# An antibody against an ApeI dehydratase-like domain

An isoleucine in one of the target's loops nestles against a proline, a tryptophan and a histidine of our starting antibody. The target is a bacterial ApeI dehydratase-like domain-containing protein. All structures and binding effects here are predictions from computer-built interfaces, not measurements.

Target: MIKHPKLLASEISADKSECILEIYIPKEIIFFLGHFADTPILPGVVQVDWAIYFSEKLMDINKNNIRDIPQVKFTQVIFPDTQLFLSLKRENNKIRFRYFDEINIYSLGIFKI

Starting antibody: VH: QVQLVQSGAEVKKPGASVKVSCKASGYTFWRRPIHWVRQAPGQRLEWMGWIHLYNGETKYSQKFQGRVTITRDTSASTAYMELSSLRSEDTAVYYCAGTNYKLGSPRVFGYWGQGTLVTVSS VL: DIQMTQSPSTLSASVGDRVTITCRASQSIIDMVAWYQQKPGKAPKLLIYDADSLQSGVPSRFSGSGSGTEFTLTISSLQPDDFATYYCQQALSESLTFGQGTKVEIK

A model of the two together, with the target as the first chain:
């Protein structure tokens, strides 16, 4: 049962305030299964949850301290078998996340810690 | 390490076409787009379009759709911008620009060519 | 299209002054703003991306701030090399747009 993207590469700053991940989204991921939609897409809530997950795993963030997600935008749909980047950047009490590739921005947002 | 070197200035008559080249060195390593941005004298920067150097995919600004063609020669690491049916208001400096996607900002220009002045006059 | 409006259009300042330039987007762009410096006859130079991230090699007297629709570029202590025109750019929409520019002149 696959709940997370495949991590192809990561670059993490020395102080762990910045992280850029190269990820692959397999079509076998559980969030594409068991829904009645004709065309599977990666749900927006999953994109936010993954940003939080990697912030905790890679950046010394306690996910239980997350208080608010004041800004989020989904600009382009993410399909199965997509290879893309997730960037995470901490500034004071905020983490900015962005899903993108060399050309596209798929989603972006900010959560407070 | 990244350099974008453009072809020289051009003088054209109304109704002609112009083709500006942009040779990229050190840039194709990340397979990123080359954008074209122009600036008329005393005016703001104006985005024209992009080409992905690896796969040839293009996108054009609606303002220039139908008059601009962006191409590339992958073996020469060179992008080209051709603007047809030139008018006097097309007099501008034309820049090619590149991104560094490792900034997390695929549409922000960290690399610029030196610019190519195109003058359209009778 | 997302319109970018800068203020002021022209700013006169002395070396050592704190300079603040504003940029407003016609709709929220979250943090997708960049700032460029341009000197006559030269290509633009990236200063700030993602609203507040300093480009490598840019002096630390440059800073950016803002979120949503309102953004600022600040030069904490103006130097002779800083007299130039400054542009903001939104990077969220596929149709990229720039502000009209702010010329910083010596007083």
């Amino acid at each position: 049962m696959i709940k997370h993207p495949k991590l192809l590469a990561s670059e993490i700053s020395a102080d762990k305030s910045e992280c850029i991940l190269e990820i692959y989204i397999p079509k076998e991921i559980i969030f594409f299964l068991g829904h009645f939609a004709d065309t599977p897409i990666l749900p927006g809530v999953v994109q936010v949850d993954w940003a939080i997950y990697f912030s905790e795993k890679l950046m010394d963030i306690n996910k239980n301290n997350i208080r608010d997600i004041p800004q989020v935008k989904f600009t382009q749909v993410i399909f199965p078998d997509t290879q893309l980047f997730l960037s995470l950047k901490r500034e004071n009490n905020k983490i900015r996340f962005r899903y993108f590739d060399e050309i596209n921005i798929y989603s972006l947002g900010i959560f407070k810690i | 390490q990244v350099q974008l070197v453009q072809s020289g200035a051009e003088v054209k008559k109304p109704g002609a076409s112009v083709k500006v080249s942009c040779k990229a060195s050190g840039y194709t390593f990340w397979r990123r787009p080359i954008h074209w941005v122009r600036q008329a004298p005393g005016q703001r920067l104006e985005w024209m379009g992009w080409i992905h150097l690896y796969n040839g995919e293009t996108k054009y600004s609606q303002k220039f759709q139908g008059r601009v063609t962006i191409t590339r020669d992958t073996s020469a690491s060179t992008a080209y911008m051709e603007l047809s049916s030139l008018r006097s208001e097309d007099t501008a400096v034309y820049y090619c620009a590149g991104t560094n996607y490792k900034l997390g900002s695929p549409r922000v220009f960290g690399y610029w060519g030196q610019g190519t002045l195109v003058t359209v006059s009778s | 299209d997302i319109q970018m409006t800068q203020s002021p259009s022209t700013l006169s300042a002395s070396v050592g002054d704190r300079v603040t330039i504003t940029c407003r987007a016609s709709q929220s762009i979250i943090d997708m703003v960049a700032w460029y410096q341009q000197k006559p006859g030269k290509a633009p130079k990236l200063l700030i991306y993602d609203a507040d991230s300093l480009q490598s090699g840019v002096p630390s007297r440059f800073s950016g701030s803002g979120s949503g629709t309102e953004f600022t570029l600040t030069i904490s202590s103006l130097q002779p090399d800083d007299f130039a025109t400054y542009y903001c750019q939104q990077a969220l929409s596929e149709s990229l747009t720039f502000g009209q520019g702010t010329k910083v002149e010596i007083k």

Numbering runs sequentially along each chain. That isoleucine is the target's Ile103, and its loop faces the heavy chain. The light chain covers neighbouring strands bearing Lys73, Arg96, Arg98 and Leu108. Each mutant is compared with the working design, the best so far.

## 1. Edits across both chains

Heavy-chain Pro106Ala + light-chain Ser28Asp + Asp31Ser + Leu92His gives a large predicted loss. Originally, Pro106 lies against the target's Ile103 loop, Ser28 and Leu92 touch Lys73, and Asp31 pairs with Arg96 and Arg98. The mutant has no reliable pose, and we cannot single out a culprit.

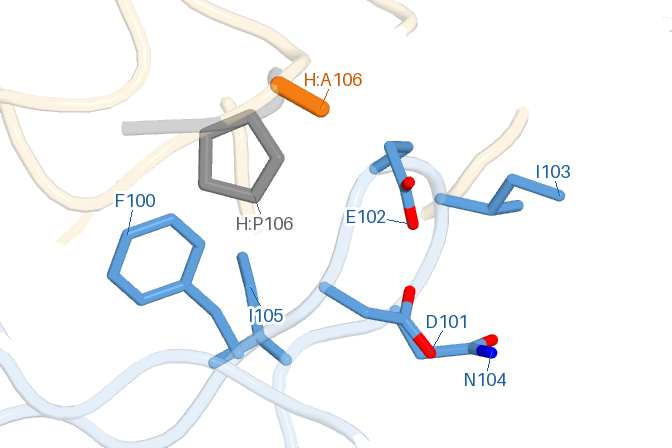
Heavy-chain Pro106Ala beside target Phe100, Ile103 and Ile105, with the old side chain gray, the new one orange and target residues blue. Throughout, dashed lines are the polar contacts of just the one model drawn; the text goes by what most predictions agree on, which may be fewer bonds.

## 2. Position 33 in CDR-H1

Heavy-chain Pro33Arg is predicted to be severely damaging. The proline rests on the target's Ile103, whereas the arginine mutant cannot be placed with confidence. A long, charged side chain probably suits this close, nonpolar contact poorly.

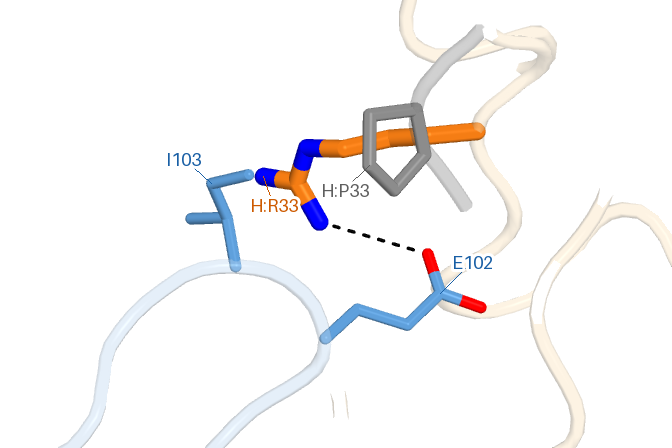
Heavy-chain Pro33Arg near target Glu102 and Ile103.

## 3. Position 105 in CDR-H3

Heavy-chain Ser105Asn comes out ahead in the prediction and becomes the working design. Serine hydrogen-bonds to the target's Arg98, while asparagine only brushes Arg98 and Ile105. Heavy-chain Tyr101 and Lys102 reach the target's Ile20 and Glu11, respectively, but other contacts disappear, so the gain has no clear explanation.

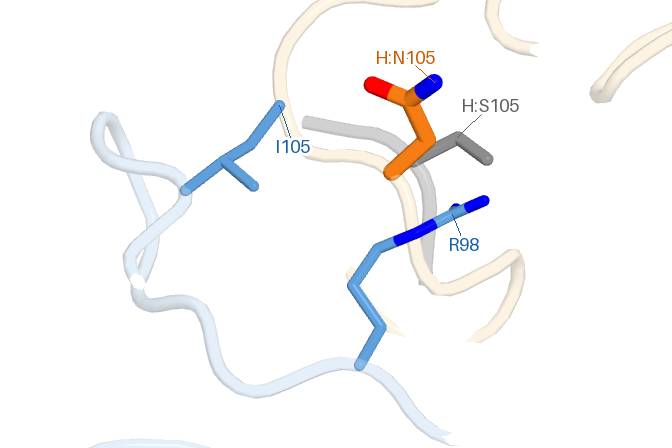
Heavy-chain Ser105Asn with target Arg98 and Ile105.

## 4. Position 30 in CDR-L1

Light-chain Ile30Val is predicted to be tolerated, with no real change, and is not kept. Both side chains sit against the target's Lys73 and Leu108, so isoleucine's extra carbon seems dispensable.

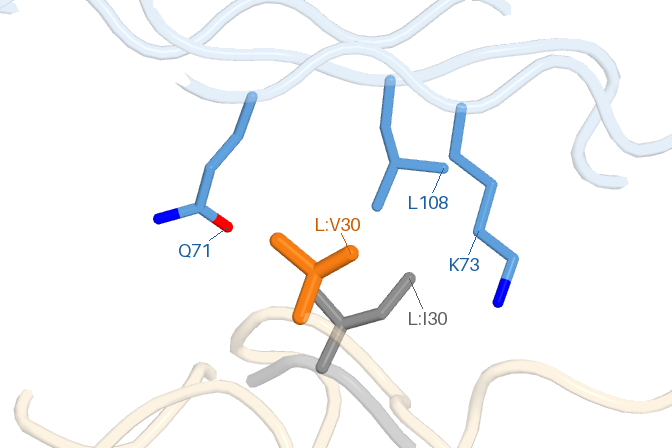
Light-chain Ile30Val with target Gln71, Lys73 and Leu108.

## 5. Edits across both chains

With heavy-chain Arg31Lys + Gly110Leu + light-chain Ile30Val + Asp52Ser, computed binding goes up, and all four enter the working design. Heavy-chain position 31 gives up a salt bridge to the target's Glu22 and merely grazes Glu102. Position 110 makes no lasting contact either way, and Val30 preserves the isoleucine's packing.

Light-chain Asp52 pairs with the target's Arg96 but also sits near the like-charged Glu91. Serine removes both attraction and repulsion. That trade may help, though no mutant isolates it.

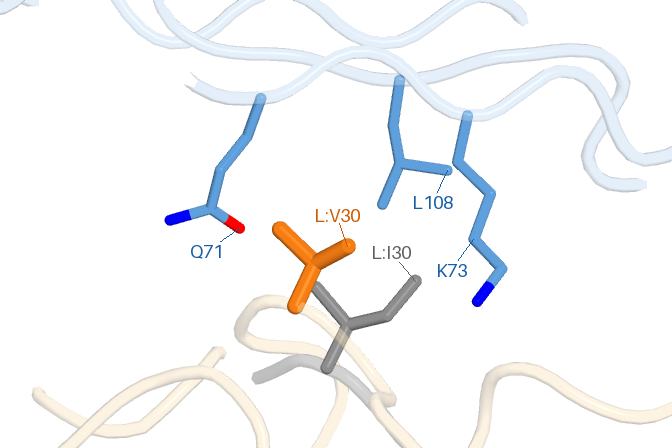
Light-chain Ile30Val, one of this mutant's edits, with target Gln71, Lys73 and Leu108.

## 6. CDR-H3 and the light chain

Heavy-chain Pro106Glu + Arg107Ile + light-chain Asp50Ala + Glu94Phe is far less likely to bind, by the model. In the working design, Pro106 and Arg107 hold the target's Ile103 loop, Asp50 bridges to Arg96 and Arg98, and Glu94 hardly reaches the target. No dependable pose emerges, perhaps because several anchors change together.

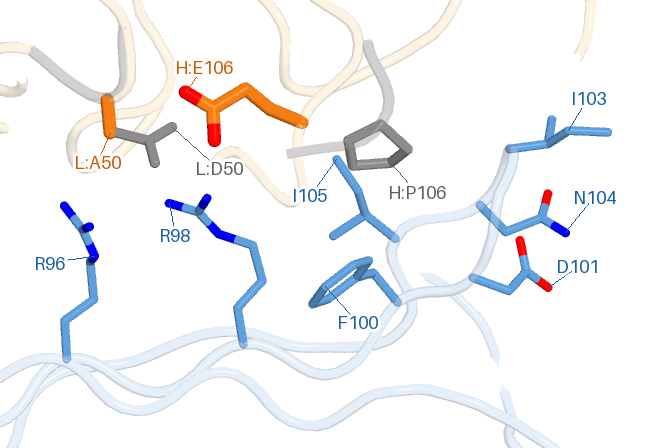
Heavy-chain Pro106Glu and light-chain Asp50Ala, laid onto the earlier design's pose, with target Arg96, Arg98, Phe100 and Ile103.

## 7. Position 33 in CDR-H1

For heavy-chain Pro33Trp, computed binding goes down sharply. Tryptophan still touches the target's Ile103 and adds Glu102, but heavy-chain His52 loses its hold on Ile103. New salt bridges elsewhere do not compensate. Together with the arginine result, this suggests there is little room here.

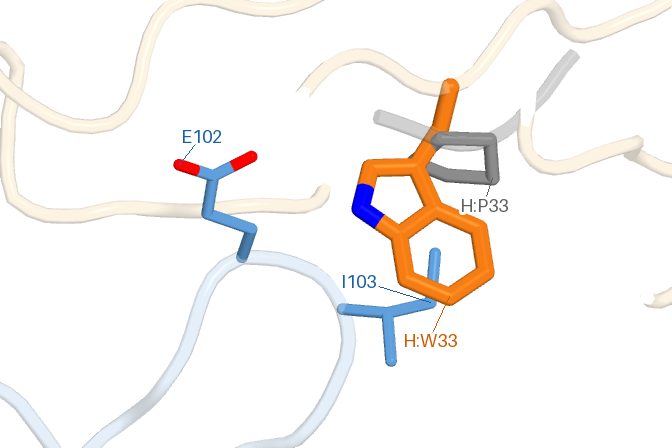
Heavy-chain Pro33Trp with target Glu102 and Ile103.

## 8. Position 106 in CDR-H3

Heavy-chain Pro106Tyr comes out behind in the prediction. Proline fits against the target's Phe100, Glu102, Ile103 and Ile105. Tyrosine reaches Phe85 and Asp101 but abandons both isoleucines, while heavy-chain Pro33 and His52 also leave Ile103. The ring apparently disturbs the fit around that residue.

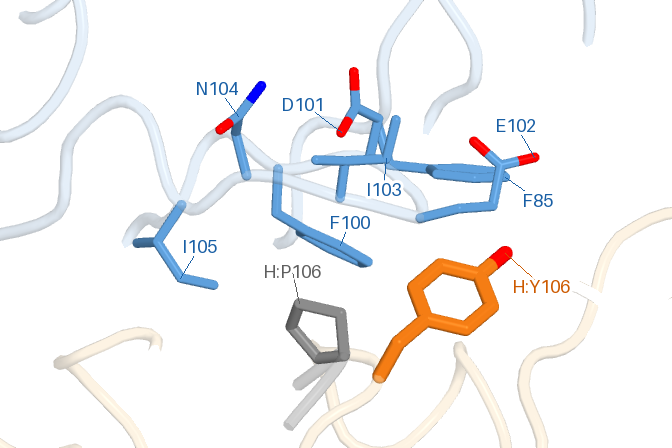
Heavy-chain Pro106Tyr with target Phe85, Phe100, Ile103 and Ile105.

## 9. Position 101 in CDR-H3

Heavy-chain Tyr101Glu leaves computed binding about level and is set aside. Like tyrosine, glutamate lies against the target's Phe85, Phe100 and Glu102, despite sharing the last one's charge. An aromatic ring seems optional here.

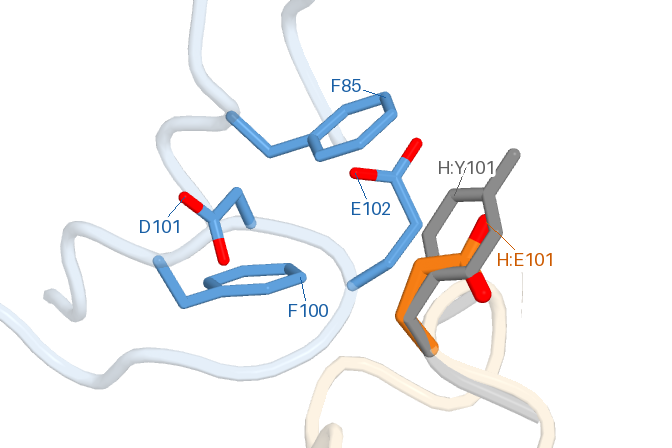
Heavy-chain Tyr101Glu with target Phe85, Phe100 and Glu102.

## 10. Position 102 in CDR-H3

Heavy-chain Lys102Pro brings a predicted loss. Lysine only skims the target's Ile20, whereas proline settles against Phe85, so contacts do not explain the result. Proline may restrict the loop's backbone unfavorably.

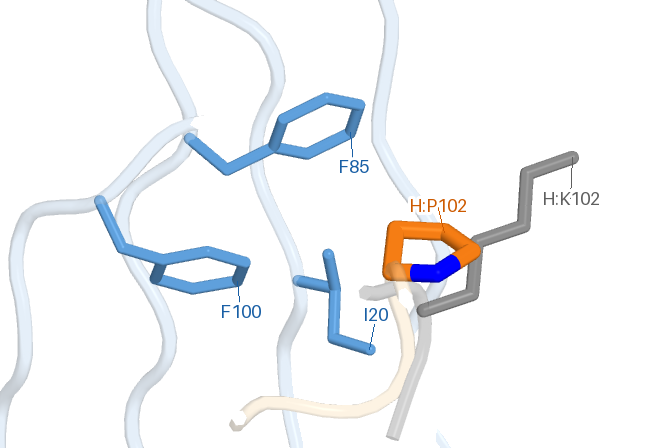
Heavy-chain Lys102Pro with target Ile20, Phe85 and Phe100.

## 11. Position 28 in CDR-L1

Light-chain Ser28Thr makes little predicted difference, so serine stays. Its backbone hydrogen bond to the target's Lys73 fades to a faint touch with threonine, and light-chain Val30 also leaves Lys73. Those contacts appear to matter little.

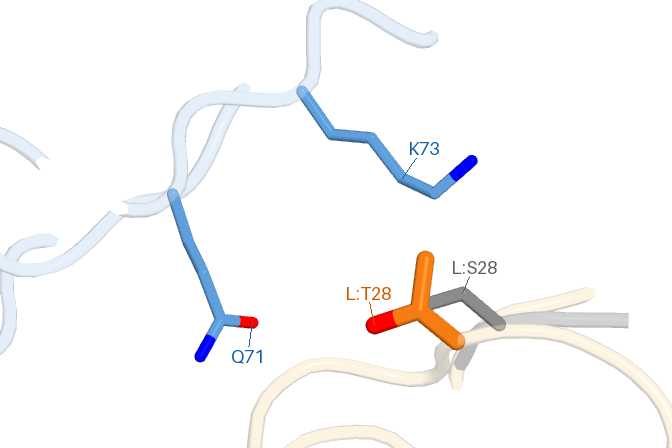
Light-chain Ser28Thr with target Gln71 and Lys73.

## 12. Position 106 in CDR-H3

Heavy-chain Pro106Ala, now alone, is predicted to be damaging. Alanine retains the target's Phe100 and Glu102 but loses Ile103 and Ile105, and heavy-chain Pro33 slips off Ile103. Smaller and larger replacements thus shed the same isoleucines, suggesting that proline's particular shape and rigidity matter.

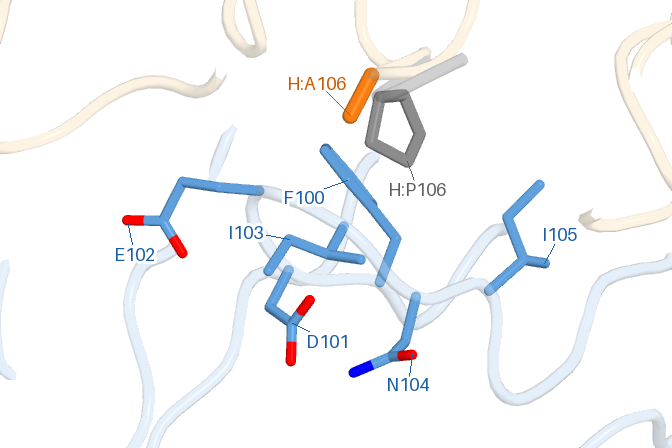
Heavy-chain Pro106Ala with target Phe100, Glu102, Ile103 and Ile105.

## 13. Position 31 in CDR-L1

Light-chain Asp31Phe is predicted to be advantageous and joins the working design. Aspartate forms salt bridges with the target's Arg96 and Arg98. Phenylalanine instead lies against Arg96, Leu108 and Ile110, while light-chain Ser52 gains a hydrogen bond to Arg96.

Why might giving up charge pairs help? Exposed salt bridges compete with water, whereas a ring can bury nonpolar surface and lean on an arginine. Light-chain Asp50 also remains to pair with Arg98.

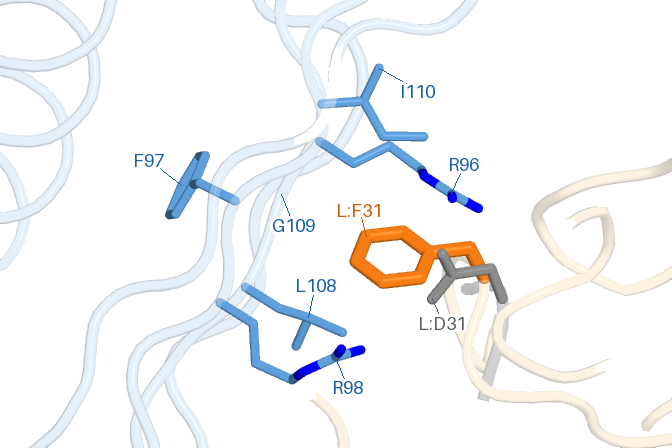
Light-chain Asp31Phe with target Arg96, Arg98, Leu108 and Ile110.

## 14. Position 52 in CDR-L2

Light-chain Ser52Pro comes out roughly even in the prediction and is not adopted. Serine hydrogen-bonds to the target's Glu91 and Arg96, and proline simply rests against them. Either compact, uncharged residue seems to suit this oppositely charged pair.

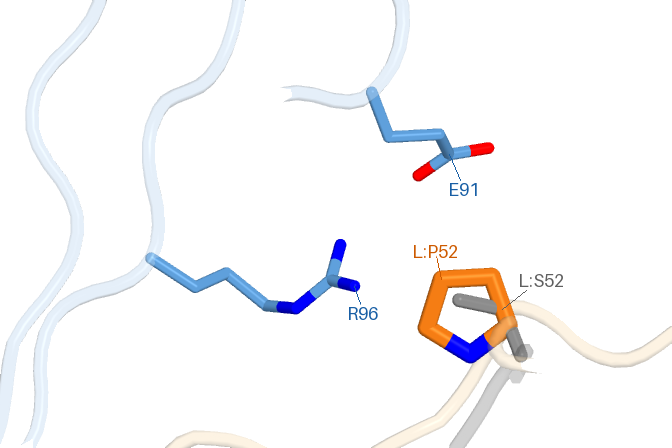
Light-chain Ser52Pro with target Glu91 and Arg96.

## 15. CDR-H3 and the light chain

Heavy-chain Tyr101Trp + Pro106Leu + light-chain Phe31Ser + Asp50Ser falls far behind in the prediction. The heavy-chain originals contact the target's Phe85 and Ile103 loop, while the light-chain pair covers Arg96, Arg98, Leu108 and Ile110. The model finds no convincing pose. Weakening both regions is a plausible cause, but individual effects are inseparable.

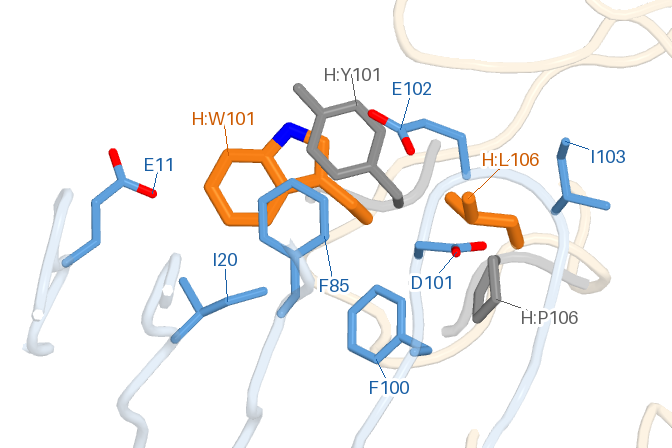
Heavy-chain Pro106Leu and Tyr101Trp with target Phe85, Phe100, Glu102 and Ile103.

## 16. Position 94 in CDR-L3

Light-chain Glu94Ser gives neither a predicted gain nor a loss, and glutamate stays. It only grazes the target's Asn104, and serine makes no persistent contact, as we might expect at the interface's edge.

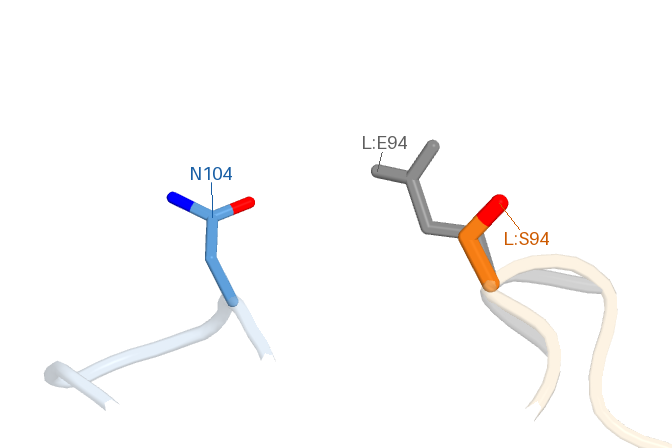
Light-chain Glu94Ser near target Asn104.

## 17. Position 105 in CDR-H3

With heavy-chain Asn105Asp, computed binding holds about steady, and asparagine is retained. Both lie against the target's Arg98, and aspartate adds a salt bridge. The cost of stripping water from the charge may cancel its attraction.

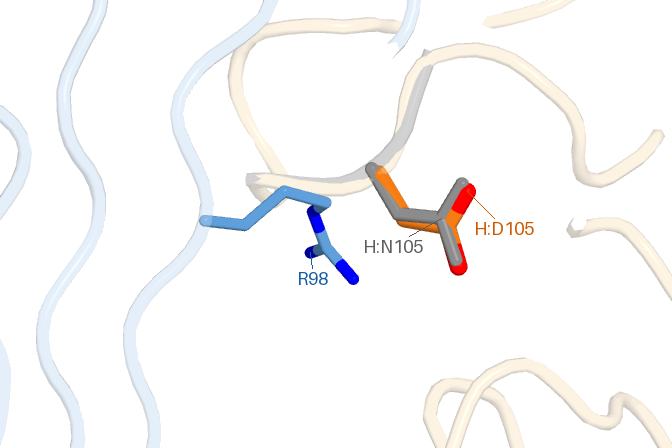
Heavy-chain Asn105Asp with target Arg98.

## What this target wants

The best design is mutant 13, which has a confident modelled interface and a large predicted gain over the start. It carries heavy-chain Arg31Lys + Ser105Asn + Gly110Leu and light-chain Ile30Val + Asp31Phe + Asp52Ser.

Final antibody: VH: QVQLVQSGAEVKKPGASVKVSCKASGYTFWKRPIHWVRQAPGQRLEWMGWIHLYNGETKYSQKFQGRVTITRDTSASTAYMELSSLRSEDTAVYYCAGTNYKLGNPRVFLYWGQGTLVTVSS VL: DIQMTQSPSTLSASVGDRVTITCRASQSIVFMVAWYQQKPGKAPKLLIYDASSLQSGVPSRFSGSGSGTEFTLTISSLQPDDFATYYCQQALSESLTFGQGTKVEIK

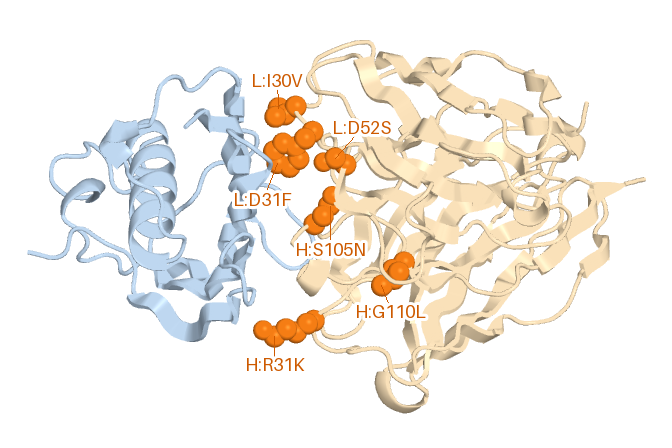
The final complex, with the target pale blue, the antibody pale orange and side chains that differ from the start as orange spheres.

The predictions favor a snug, compact fit around the target's Ile103 and Ile105. Heavy-chain Pro33 and Pro106 supply it, alongside Trp50, His52 and Arg107, which are never varied alone. Nearby, they prefer asparagine or aspartate to serine at heavy-chain position 105.

On the strands, they favor an aromatic ring at light-chain position 31 over the target's Arg96, Leu108 and Ile110, with valine or isoleucine at position 30. Small, uncharged residues suit light-chain position 52. Light-chain Asp50 keeps its salt bridge to Arg98, although its own contribution is untested.

The predictions argue against bulk at heavy-chain position 33, replacing heavy-chain Pro106, introducing proline at heavy-chain position 102, and changing several anchors at once. Even beside the target's arginines, an added salt bridge need not improve computed binding, and covering the neighbouring nonpolar surface can count for more.